The most distinctive residue of this site is a tryptophan. It sits in a loop on the target, a broad aromatic face between a short strand and a helix, with charged neighbors on either side. The target is a head-to-tail adaptor from Ectothiorhodospiraceae, the kind of protein that helps join a phage's head to its tail. The binder is a 64-residue minibinder.

Target sequence: MITSKRNVSAYDGLPLDGGNRKIPNGPLFEPERVLRLVRDEALTVWARGAIEDAAKWEMDIPALCQLVGKAVMQGRYIGSEWCVQKPNGPWAASDAYKVTISEWNPCARRELDVTWYVKFSIAQTGSVLLSVSNHPEGC
Starting binder sequence: SRERERRVARRIEILTELVVRRILARRALYGAGGADDEEEIRRDTIEDLEFLARIARPFLAELQ

Predicted complex (target, then binder):
Amino acid sequence: MITSKRNVSAYDGLPLDGGNRKIPNGPLFEPERVLRLVRDEALTVWARGAIEDAAKWEMDIPALCQLVGKAVMQGRYIGSEWCVQKPNGPWAASDAYKVTISEWNPCARRELDVTWYVKFSIAQTGSVLLSVSNHPEGC
Amino acid sequence: SRERERRVARRIEILTELVVRRILARRALYGAGGADDEEEIRRDTIEDLEFLARIARPFLAELQ
């Protein structure tokens, strides 16, 4: 059974066969557009890795939206690339950010800075964020 | 402990909700699918449920 590549994101194109998945000249999605979707909590946890991240770090939709919002407002864009939802696709063109958030750490019993790696796309309909990855750096 | 049980339950609830919502929203997220996509949707749904079970198993093991 052979499946063709399918792009489900609001950025035209497809990843190159066997090639570089990086996408130049990002960010692909304007921060203001992302923030409107964040405000509406229009987010689905799309990639399998993002589902695992959400369960591990106990993040529901409002928490994920807040993280994405902080990433585009306060974070640093670090690149764009084609990502898969699961083995054999489908694919989405995604933007990646790092954002440092001060979080209370129960083990240290104080506020500590945690840098989050956040990656997302926008569905081809334009109506919802596709969450791809959300985890502390080094995790 | 009771804290461990609450954490495991929370993680499973989040995981289950997110997977189910993704399954229910698939067509709305990507635009209209044709009728010839019904088998792919069924297969994709089964794979997501199998993935849910695979991830949840270690969490359930923590309860013992």
């Amino acid at each position: 059974m052979i499946t063709s590549k399918r792009n489900v994101s609001a950025y035209d194109g497809l990843p190159l066969d066997g090639g570089n998945r990086k996408i130049p000249n990002g960010p692909l999605f304007e921060p203001e557009r992302v923030l409107r979707l964040v405000r509406d909590e229009a987010l689905t946890v799309w990639a399998r890795g993002a589902i695992e991240d959400a369960a591990k770090w106990e993040m529901d939709i409002p928490a994920l939206c807040q993280l994405v919002g902080k990433a585009v407002m306060q974070g640093r864009y670090i690149g764009s690339e084609w990502c898969v939802q699961k083995p054999n696709g489908p694919w989405a063109a995604s933007d990646a950010y790092k954002v440092t958030i001060s979080e209370w750490n129960p083990c240290a019993r104080r506020e500590l800075d945690v840098t989050w790696y956040v990656k997302f796309s926008i569905a081809q309909t334009g109506s919802v964020l596709l969450s791809v990855s959300n985890h502390p750096e080094g995790c | 402990s009771r804290e461990r049980e609450r954490r495991v339950a929370r993680r499973i609830e989040i995981l289950t909700e997110l997977v189910v919502r993704r399954i229910l929203a698939r067509r709305a997220l990507y635009g209209a699918g044709g009728a010839d996509d019904e088998e792919e949707i069924r297969r994709d749904t089964i794979e997501d449920l199998e993935f849910l079970a695979r991830i949840a198993r270690p969490f359930l093991a923590e309860l013992q």

The tryptophan is the target's Trp46. Beside it runs the strand with Thr44 and Val45; beyond it comes a helix carrying Arg48, Ile51, Glu52, Ala54 and Ala55, which leads to acidic Glu58 and Asp60. Basic Arg6 and Lys86 lie in nearby loops. The starting binder lays two helices here. Its helix 1 brings arginines to the target's Glu58 and Asp60 and greasy side chains to the middle; its helix 2 brings acids to the target's Lys86. The structures and the binding outcomes below are all computed, not measured. Each trial is compared with the parent, the best design so far.

Trial 1 makes two changes, R7N on helix 1 and R54K on helix 2. In the parent, Arg7 forms a salt bridge with the target's Glu58, while Arg54 sits close to the target's Arg48, like charge near like. Should R7N and R54K be adopted, the target is predicted to be held about equally tightly, so the parent stays. Asn7 still hydrogen-bonds to the target's Glu58, and Lys54 makes no steady contact. Perhaps losing one charge pair is offset by easing one clash of like charges.

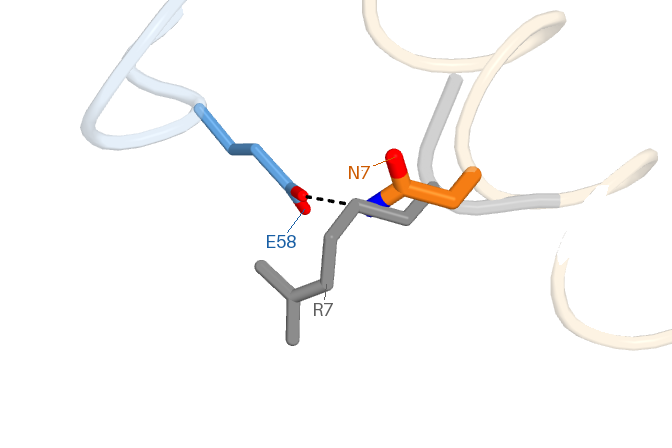
R7N, with the old side chain in gray, the new one in orange and the target's Glu58 in blue. Throughout, dashed lines are the polar contacts of just the one model drawn; the description keeps to bonds found in a majority of the models.

Trial 2 changes two helix 1 positions, I14F and Y30Q. Ile14 rests on the target's Glu58 and Met59, and Tyr30 lies against the target's Val8. Mutant I14F, Y30Q; predicted target binding diminished. The parent stays. Phe14 now reaches the target's Ala54, Met59 and Asp60, while Gln30 leaves Val8 for the target's Arg6. Glutamine is polar and has no ring, so it likely suits Val8 poorly, though the pair of changes can't be separated here.

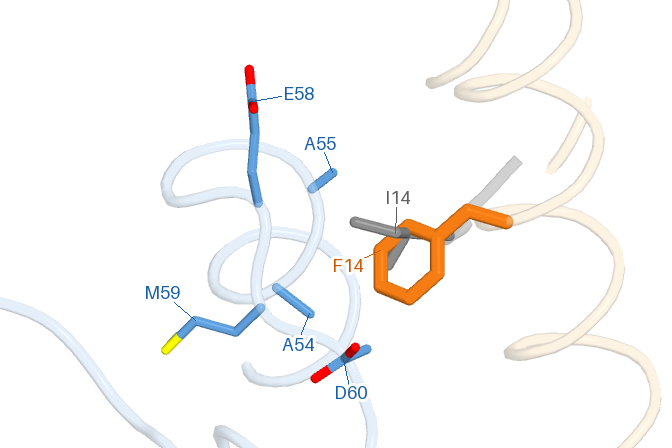
I14F, with the target's Ala54, Ala55, Glu58, Met59 and Asp60.

Trial 3 pairs A28G on helix 1 with F59P near the end of helix 2. Ala28 only grazes the target's Thr125; Phe59 covers the target's Ala55. The A28G, F59P variant is a predicted drop; it binds the target far worse. The parent stays, and the model places neither new residue reliably, so their contacts can't be read. Glycine loosens a helix and proline interrupts its hydrogen bonding, so damage to the binder's own fold is a plausible cause.

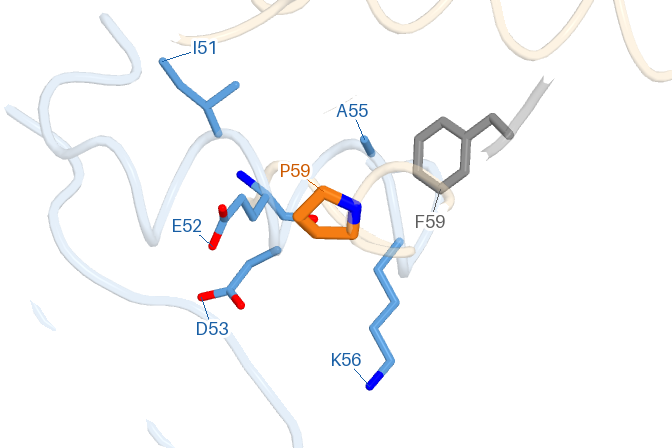
F59P laid onto the earlier design's pose, with the target's Ile51, Glu52, Asp53, Ala55 and Lys56.

Trial 4 puts two tryptophans on helix 1, I14W and L29W. Ile14 touches the target's Glu58 and Met59, and Leu29 has only light contact with the target's Ala123, Gln124 and Val128. The effect of I14W and L29W on binding, judged against the parent, is predicted to be neutral, and the parent stays. Trp29 spreads over the target's Thr44, Trp46, Gln85 and Leu130, but the binder's Arg7 and Arg10 lose their salt bridges to the target's Glu58 and Asp60. The added aromatic surface may simply be paying for the lost charge pairs.

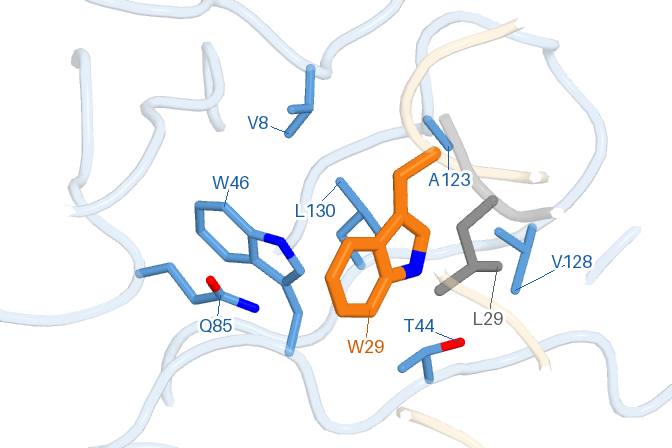
L29W, with the target's Val8, Thr44, Trp46, Gln85, Ala123, Val128 and Leu130.

Trial 5 changes two neighbors on helix 2, E47W and F51H. Glu47 forms a salt bridge with the target's Lys86; Phe51 covers the target's Arg48, Ile51 and Glu52. Provided E47W and F51H are present, the binder's grip is expected to hold at about the same strength. The parent stays. Trp47 lies over the target's Arg48 and Lys86, and His51 hydrogen-bonds to the target's Glu52 but gives up Ile51. One reading is that the new contacts roughly balance the lost ones.

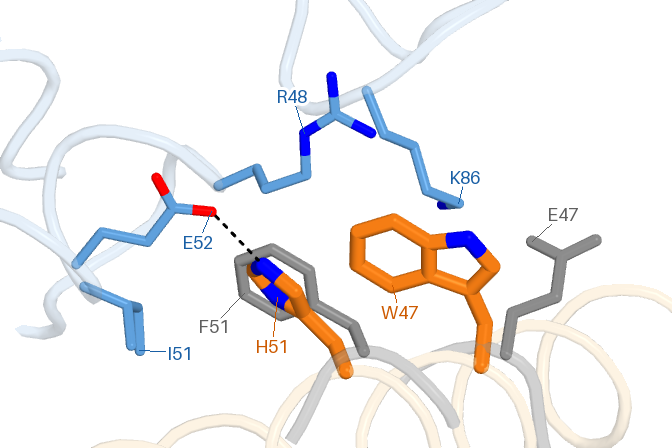
E47W and F51H, with the target's Arg48, Ile51, Glu52 and Lys86.

Trial 6 makes R10H on helix 1 and D44Y on helix 2. Each old residue holds a salt bridge, Arg10 with the target's Asp60 and Asp44 with the target's Lys86. Should R10H and D44Y be adopted, the target is predicted to be held more weakly, and the parent stays. His10 leans on the target's Glu58, and Tyr44 on the target's Lys86 and Pro90. Contact remains, but both charge pairs are gone, which probably costs binding; which loss matters more is unknown.

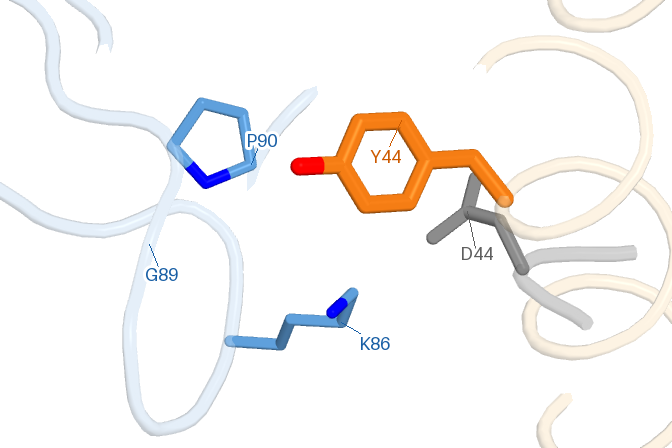
D44Y, with the target's Lys86, Gly89 and Pro90.

Trial 7 brings I14F back with a different partner, I55L on helix 2. Ile14 touches the target's Glu58 and Met59, and Ile55 sits on the target's Glu52. Mutant I14F, I55L; predicted target binding preserved, more or less. The parent stays. Phe14 spreads from the target's Ala54 to Asp60, while Leu55 makes only light contact and the salt bridges from the binder's Arg7 and Arg10 disappear. Phenylalanine's larger greasy surface may offset those losses. Set beside trial 2, this hints that Y30Q did the harm there, without proving it.

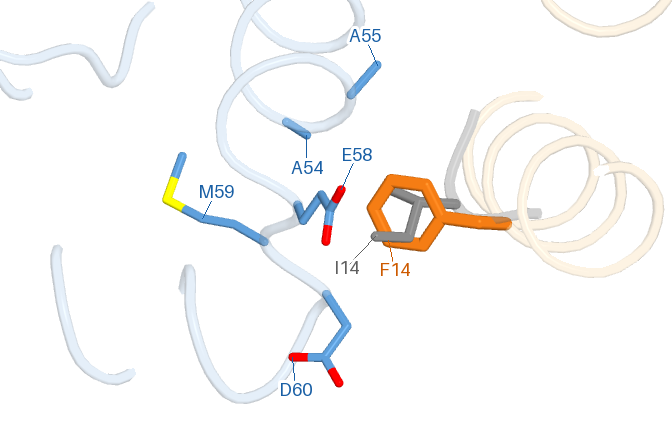
I14F in its second pairing, with the target's Ala54, Ala55, Glu58, Met59 and Asp60.

Trial 8 is a single change, R43Y, at the start of helix 2, where Arg43 has no steady contact with the target. The R43Y variant: no predicted gain, no predicted loss. The parent stays. Tyr43 finds no steady contact either, so a level result is what one would expect from a position away from the interface.

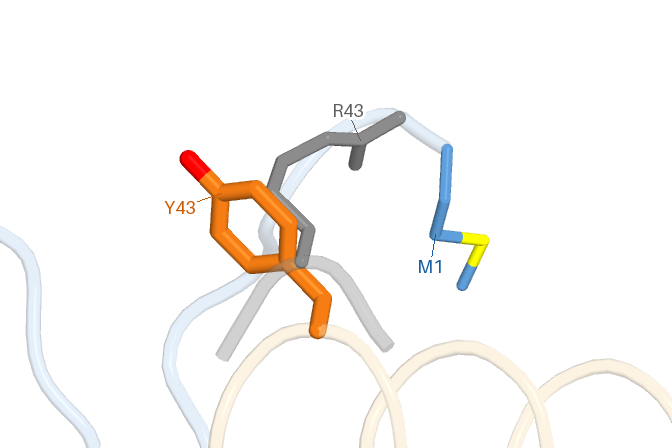
R43Y, with the target's Met1.

Trial 9 is R21I, midway along helix 1, where Arg21 lies against the target's Ile61. The effect of R21I on binding, judged against the parent, is predicted to be neutral, and the parent stays. Ile21 only brushes the target's Ile61. Isoleucine is greasy but shorter than arginine, so it may match the target's Ile61 in character and fall short in reach.

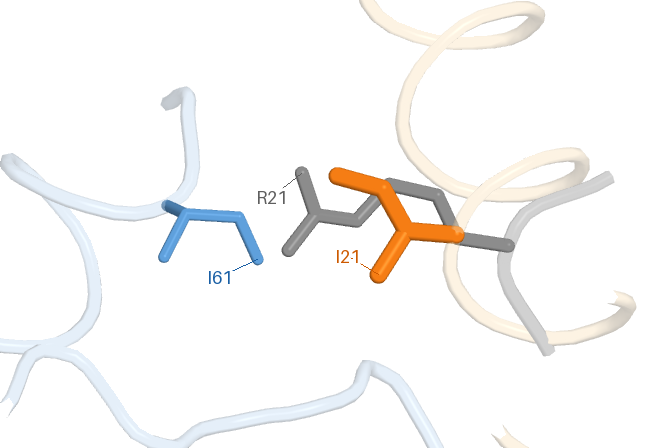
R21I, with the target's Ile61.

Trial 10 combines L15M and R22L on helix 1. Leu15 touches the target's Ala55. Arg22 lies on the target's Trp46 and hydrogen-bonds to its backbone, but also sits near the target's Arg48. Provided L15M and R22L are present, the binder's hold on the target is expected to tighten. This design becomes the parent, with Met15 and Leu22. Met15 keeps to the target's Ala55, Leu22 stays on Trp46, and the binder's Leu29 now joins it there. A greasy side chain suits tryptophan and doesn't repel Arg48, a likely reason, though L15M may share the credit.

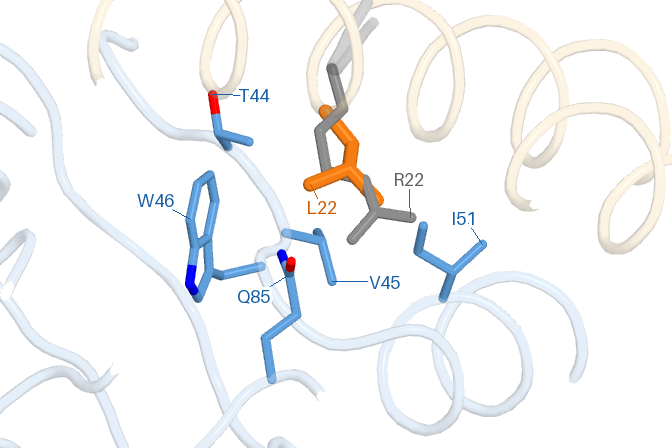
R22L, with the target's Thr44, Val45, Trp46, Ile51 and Gln85.

Trial 11 returns to position 21 with R21E. In the new parent, Arg21's side chain hydrogen-bonds to the backbone of the target's Glu41 and Leu43 and lies on the target's Ile61. Should R21E be adopted, the target is predicted to be held more tightly. It joins the parent. Glu21 keeps only the contact with the target's Ile61. Elsewhere, the binder's Tyr30 settles on the target's Val8, and the backbone of the binder's Glu47 hydrogen-bonds to the target's Arg48. The contacts at position 21 itself don't explain the gain.

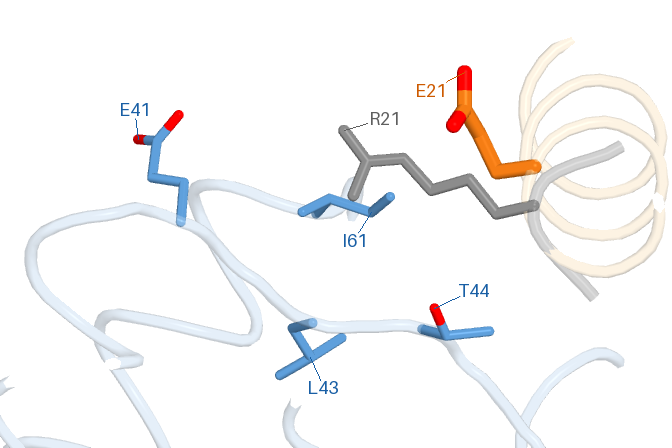
R21E, with the target's Glu41, Leu43, Thr44 and Ile61.

Trial 12 is Y30E, near the end of helix 1. Tyr30 touches the target's Arg6 and Val8, and its backbone hydrogen-bonds to Arg6. Mutant Y30E; predicted target binding preserved, or close to it. The parent stays. Glu30 forms a salt bridge with the target's Arg6 and still touches Val8, while the binder's Asp48 loses its salt bridge to the target's Arg48. A new charge pair probably makes up for the missing ring, something the neutral glutamine of trial 2 couldn't offer.

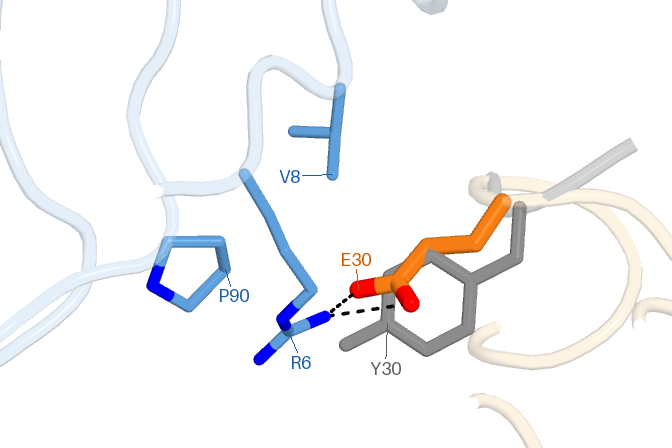
Y30E, with the target's Arg6, Val8 and Pro90.

Trial 13 makes L22Y on helix 1 and F51W on helix 2. Leu22 covers the target's Thr44 and Trp46; Phe51 covers the target's Arg48, Ile51 and Glu52. The L22Y, F51W variant: no clear gain or loss predicted. The parent stays. Tyr22 turns to the target's Gln85, with a hydrogen bond, and leaves Trp46. Trp51 keeps all of Phe51's contacts. Tyrosine's polar group may repay the lost greasy contact, and one large aromatic seems to replace another at position 51.

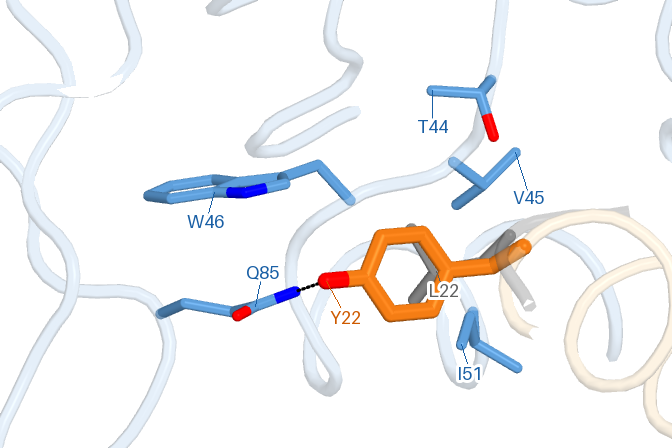
L22Y, with the target's Thr44, Val45, Trp46, Ile51 and Gln85.

Trial 14 tests E47W alone. Glu47 pairs with the target's Lys86 in a salt bridge, and its backbone hydrogen-bonds to the target's Arg48. The effect of E47W on binding, judged against the parent, is predicted to be a large reduction, so the parent stays. Trp47 rests on the target's Lys86 and Pro87, and both of the old links are gone. Losing the negative charge beside a lysine is a likely cost. Yet the same change was level in trial 5, beside F51H and in an earlier parent, so its effect depends on its surroundings.

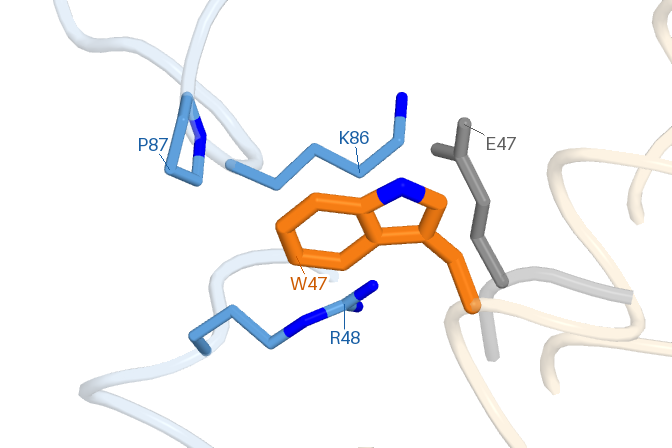
E47W, with the target's Arg48, Lys86 and Pro87.

Trial 15 is L29M, on helix 1, where Leu29 touches the target's Leu130. Provided L29M is present, the binder's hold is expected to stay about as it is. The parent stays. Met29 reaches the target's Thr44, Val128 and Leu130, and its backbone hydrogen-bonds to Thr125; meanwhile the binder's Arg11 loses its salt bridge with the target's Glu58. Leucine and methionine are both greasy and similar in size, which fits a level result.

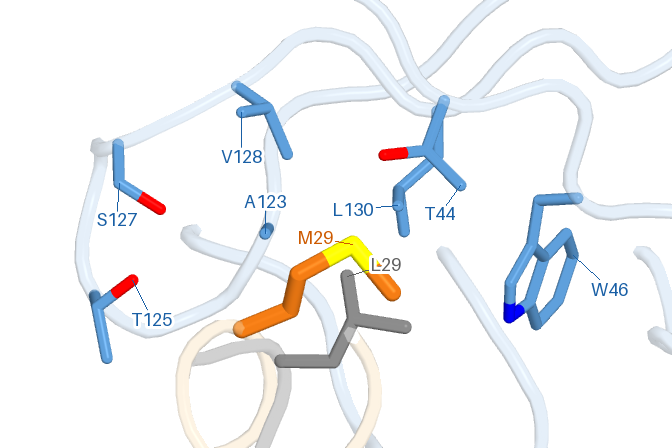
L29M, with the target's Thr44, Trp46, Ala123, Thr125, Ser127, Val128 and Leu130.

Trial 16 pairs I14T on helix 1 with D48L on helix 2. Ile14 now covers the target's Ala54, Ala55, Glu58 and Met59, and Asp48 forms a salt bridge with the target's Arg48. Should I14T and D48L be adopted, the target is predicted to be held far more weakly. The parent stays. Thr14 and Leu48 both make only light contact. Threonine is smaller and more polar than isoleucine, and leucine can't pair with arginine; either loss could hurt, and the trial doesn't divide the blame.

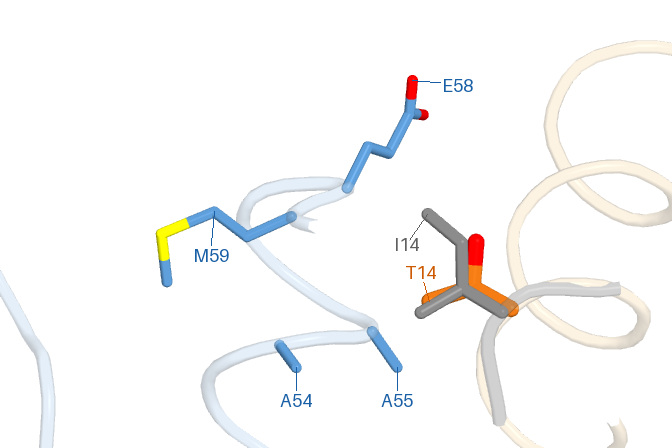
I14T, with the target's Ala54, Ala55, Glu58 and Met59.

Trial 17 combines M15L on helix 1 with P58G near the end of helix 2. Met15 touches the target's Ala55, and Pro58 makes no steady contact with the target. Mutant M15L, P58G; predicted target binding enhanced. Both changes enter the parent, which returns position 15 to leucine. Leu15 only skims the target's Ile51 and Ala55, and Gly58 touches nothing, but the neighboring Phe59 of the binder now covers the target's Ala55. That contact may help, though others are lost, and the contacts don't settle which change matters.

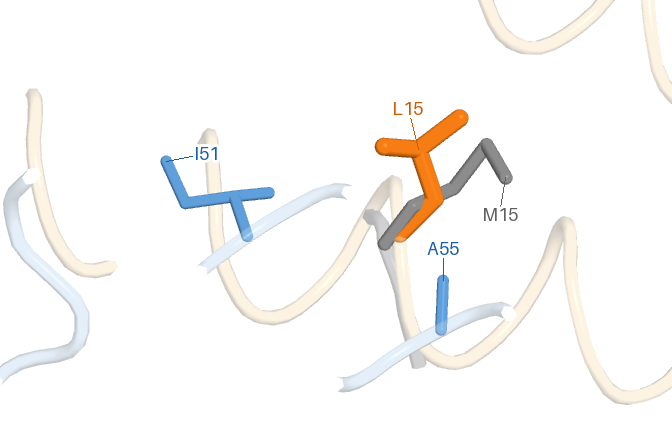
M15L, with the target's Ile51 and Ala55.

Trial 18 makes R7Y on helix 1 and E47D on helix 2. Arg7 grazes the target's Glu58; Glu47 holds the target's Lys86 by a salt bridge and Arg48 through its backbone. The R7Y, E47D variant is a predicted drop; it binds the target worse. The parent stays. Tyr7 still only grazes Glu58. Asp47 keeps the salt bridge but loses the backbone link, and the binder's Asp37 loses its salt bridge to the target's Arg6. Aspartate's shorter side chain may fit less well here, but R7Y could also contribute.

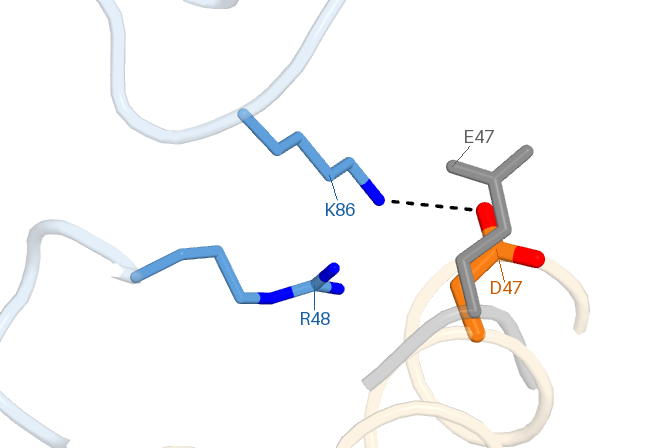
E47D, with the target's Arg48 and Lys86.

The overall best is therefore the design from trial 17. It differs from the start by R21E, R22L and P58G, and is predicted to bind far better than the starting design.

Final binder sequence: SRERERRVARRIEILTELVVELILARRALYGAGGADDEEEIRRDTIEDLEFLARIARGFLAELQ

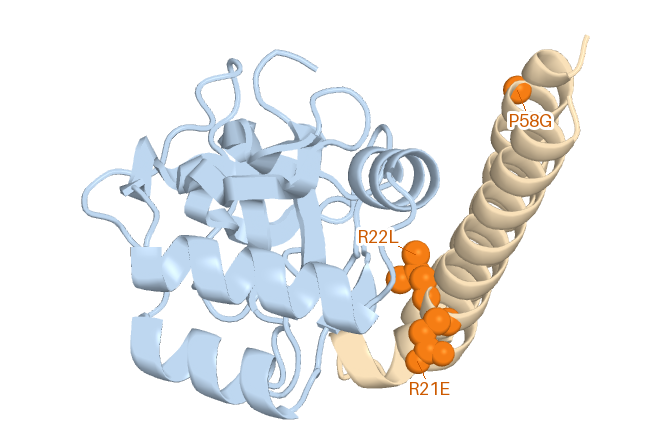
The whole final complex, with the target in pale blue, the binder in pale orange and the side chains that differ from the start as orange spheres.

What does this target want from a binder? The predictions favor a greasy stripe on helix 1. Leu22 covers the target's Thr44 and Trp46, Leu18 meets Val45 and Ile61, and Ile14 meets Ala55 and Glu58. Position 14 tolerates phenylalanine or tryptophan in some pairings, while threonine appears only in a much weaker design. Position 29 accepts leucine, methionine or, in a pair, tryptophan. At position 22, leucine looks better than arginine, though it arrived with L15M.

On helix 2, the predictions favor acids facing the target's basic residues: Asp44 and Glu47 toward Lys86, Asp48 toward Arg48, and Asp37 and Glu40 toward Arg6. Glu47 has the clearest support, with the caveat of trial 5. Position 51 wants a ring, and position 59 is best kept as phenylalanine. Position 30 seems to need either tyrosine's ring or glutamate's charge. Glutamate at position 21 is favored for reasons the contacts don't show.

The things to avoid are proline or glycine inside the helices where they could disturb the fold, the loss of acids near Lys86 and Arg48, and small polar side chains in the greasy stripe. Glycine at position 58, near the end of helix 2, is a different case, since it came in with a gain. Position 43, away from the target, matters little.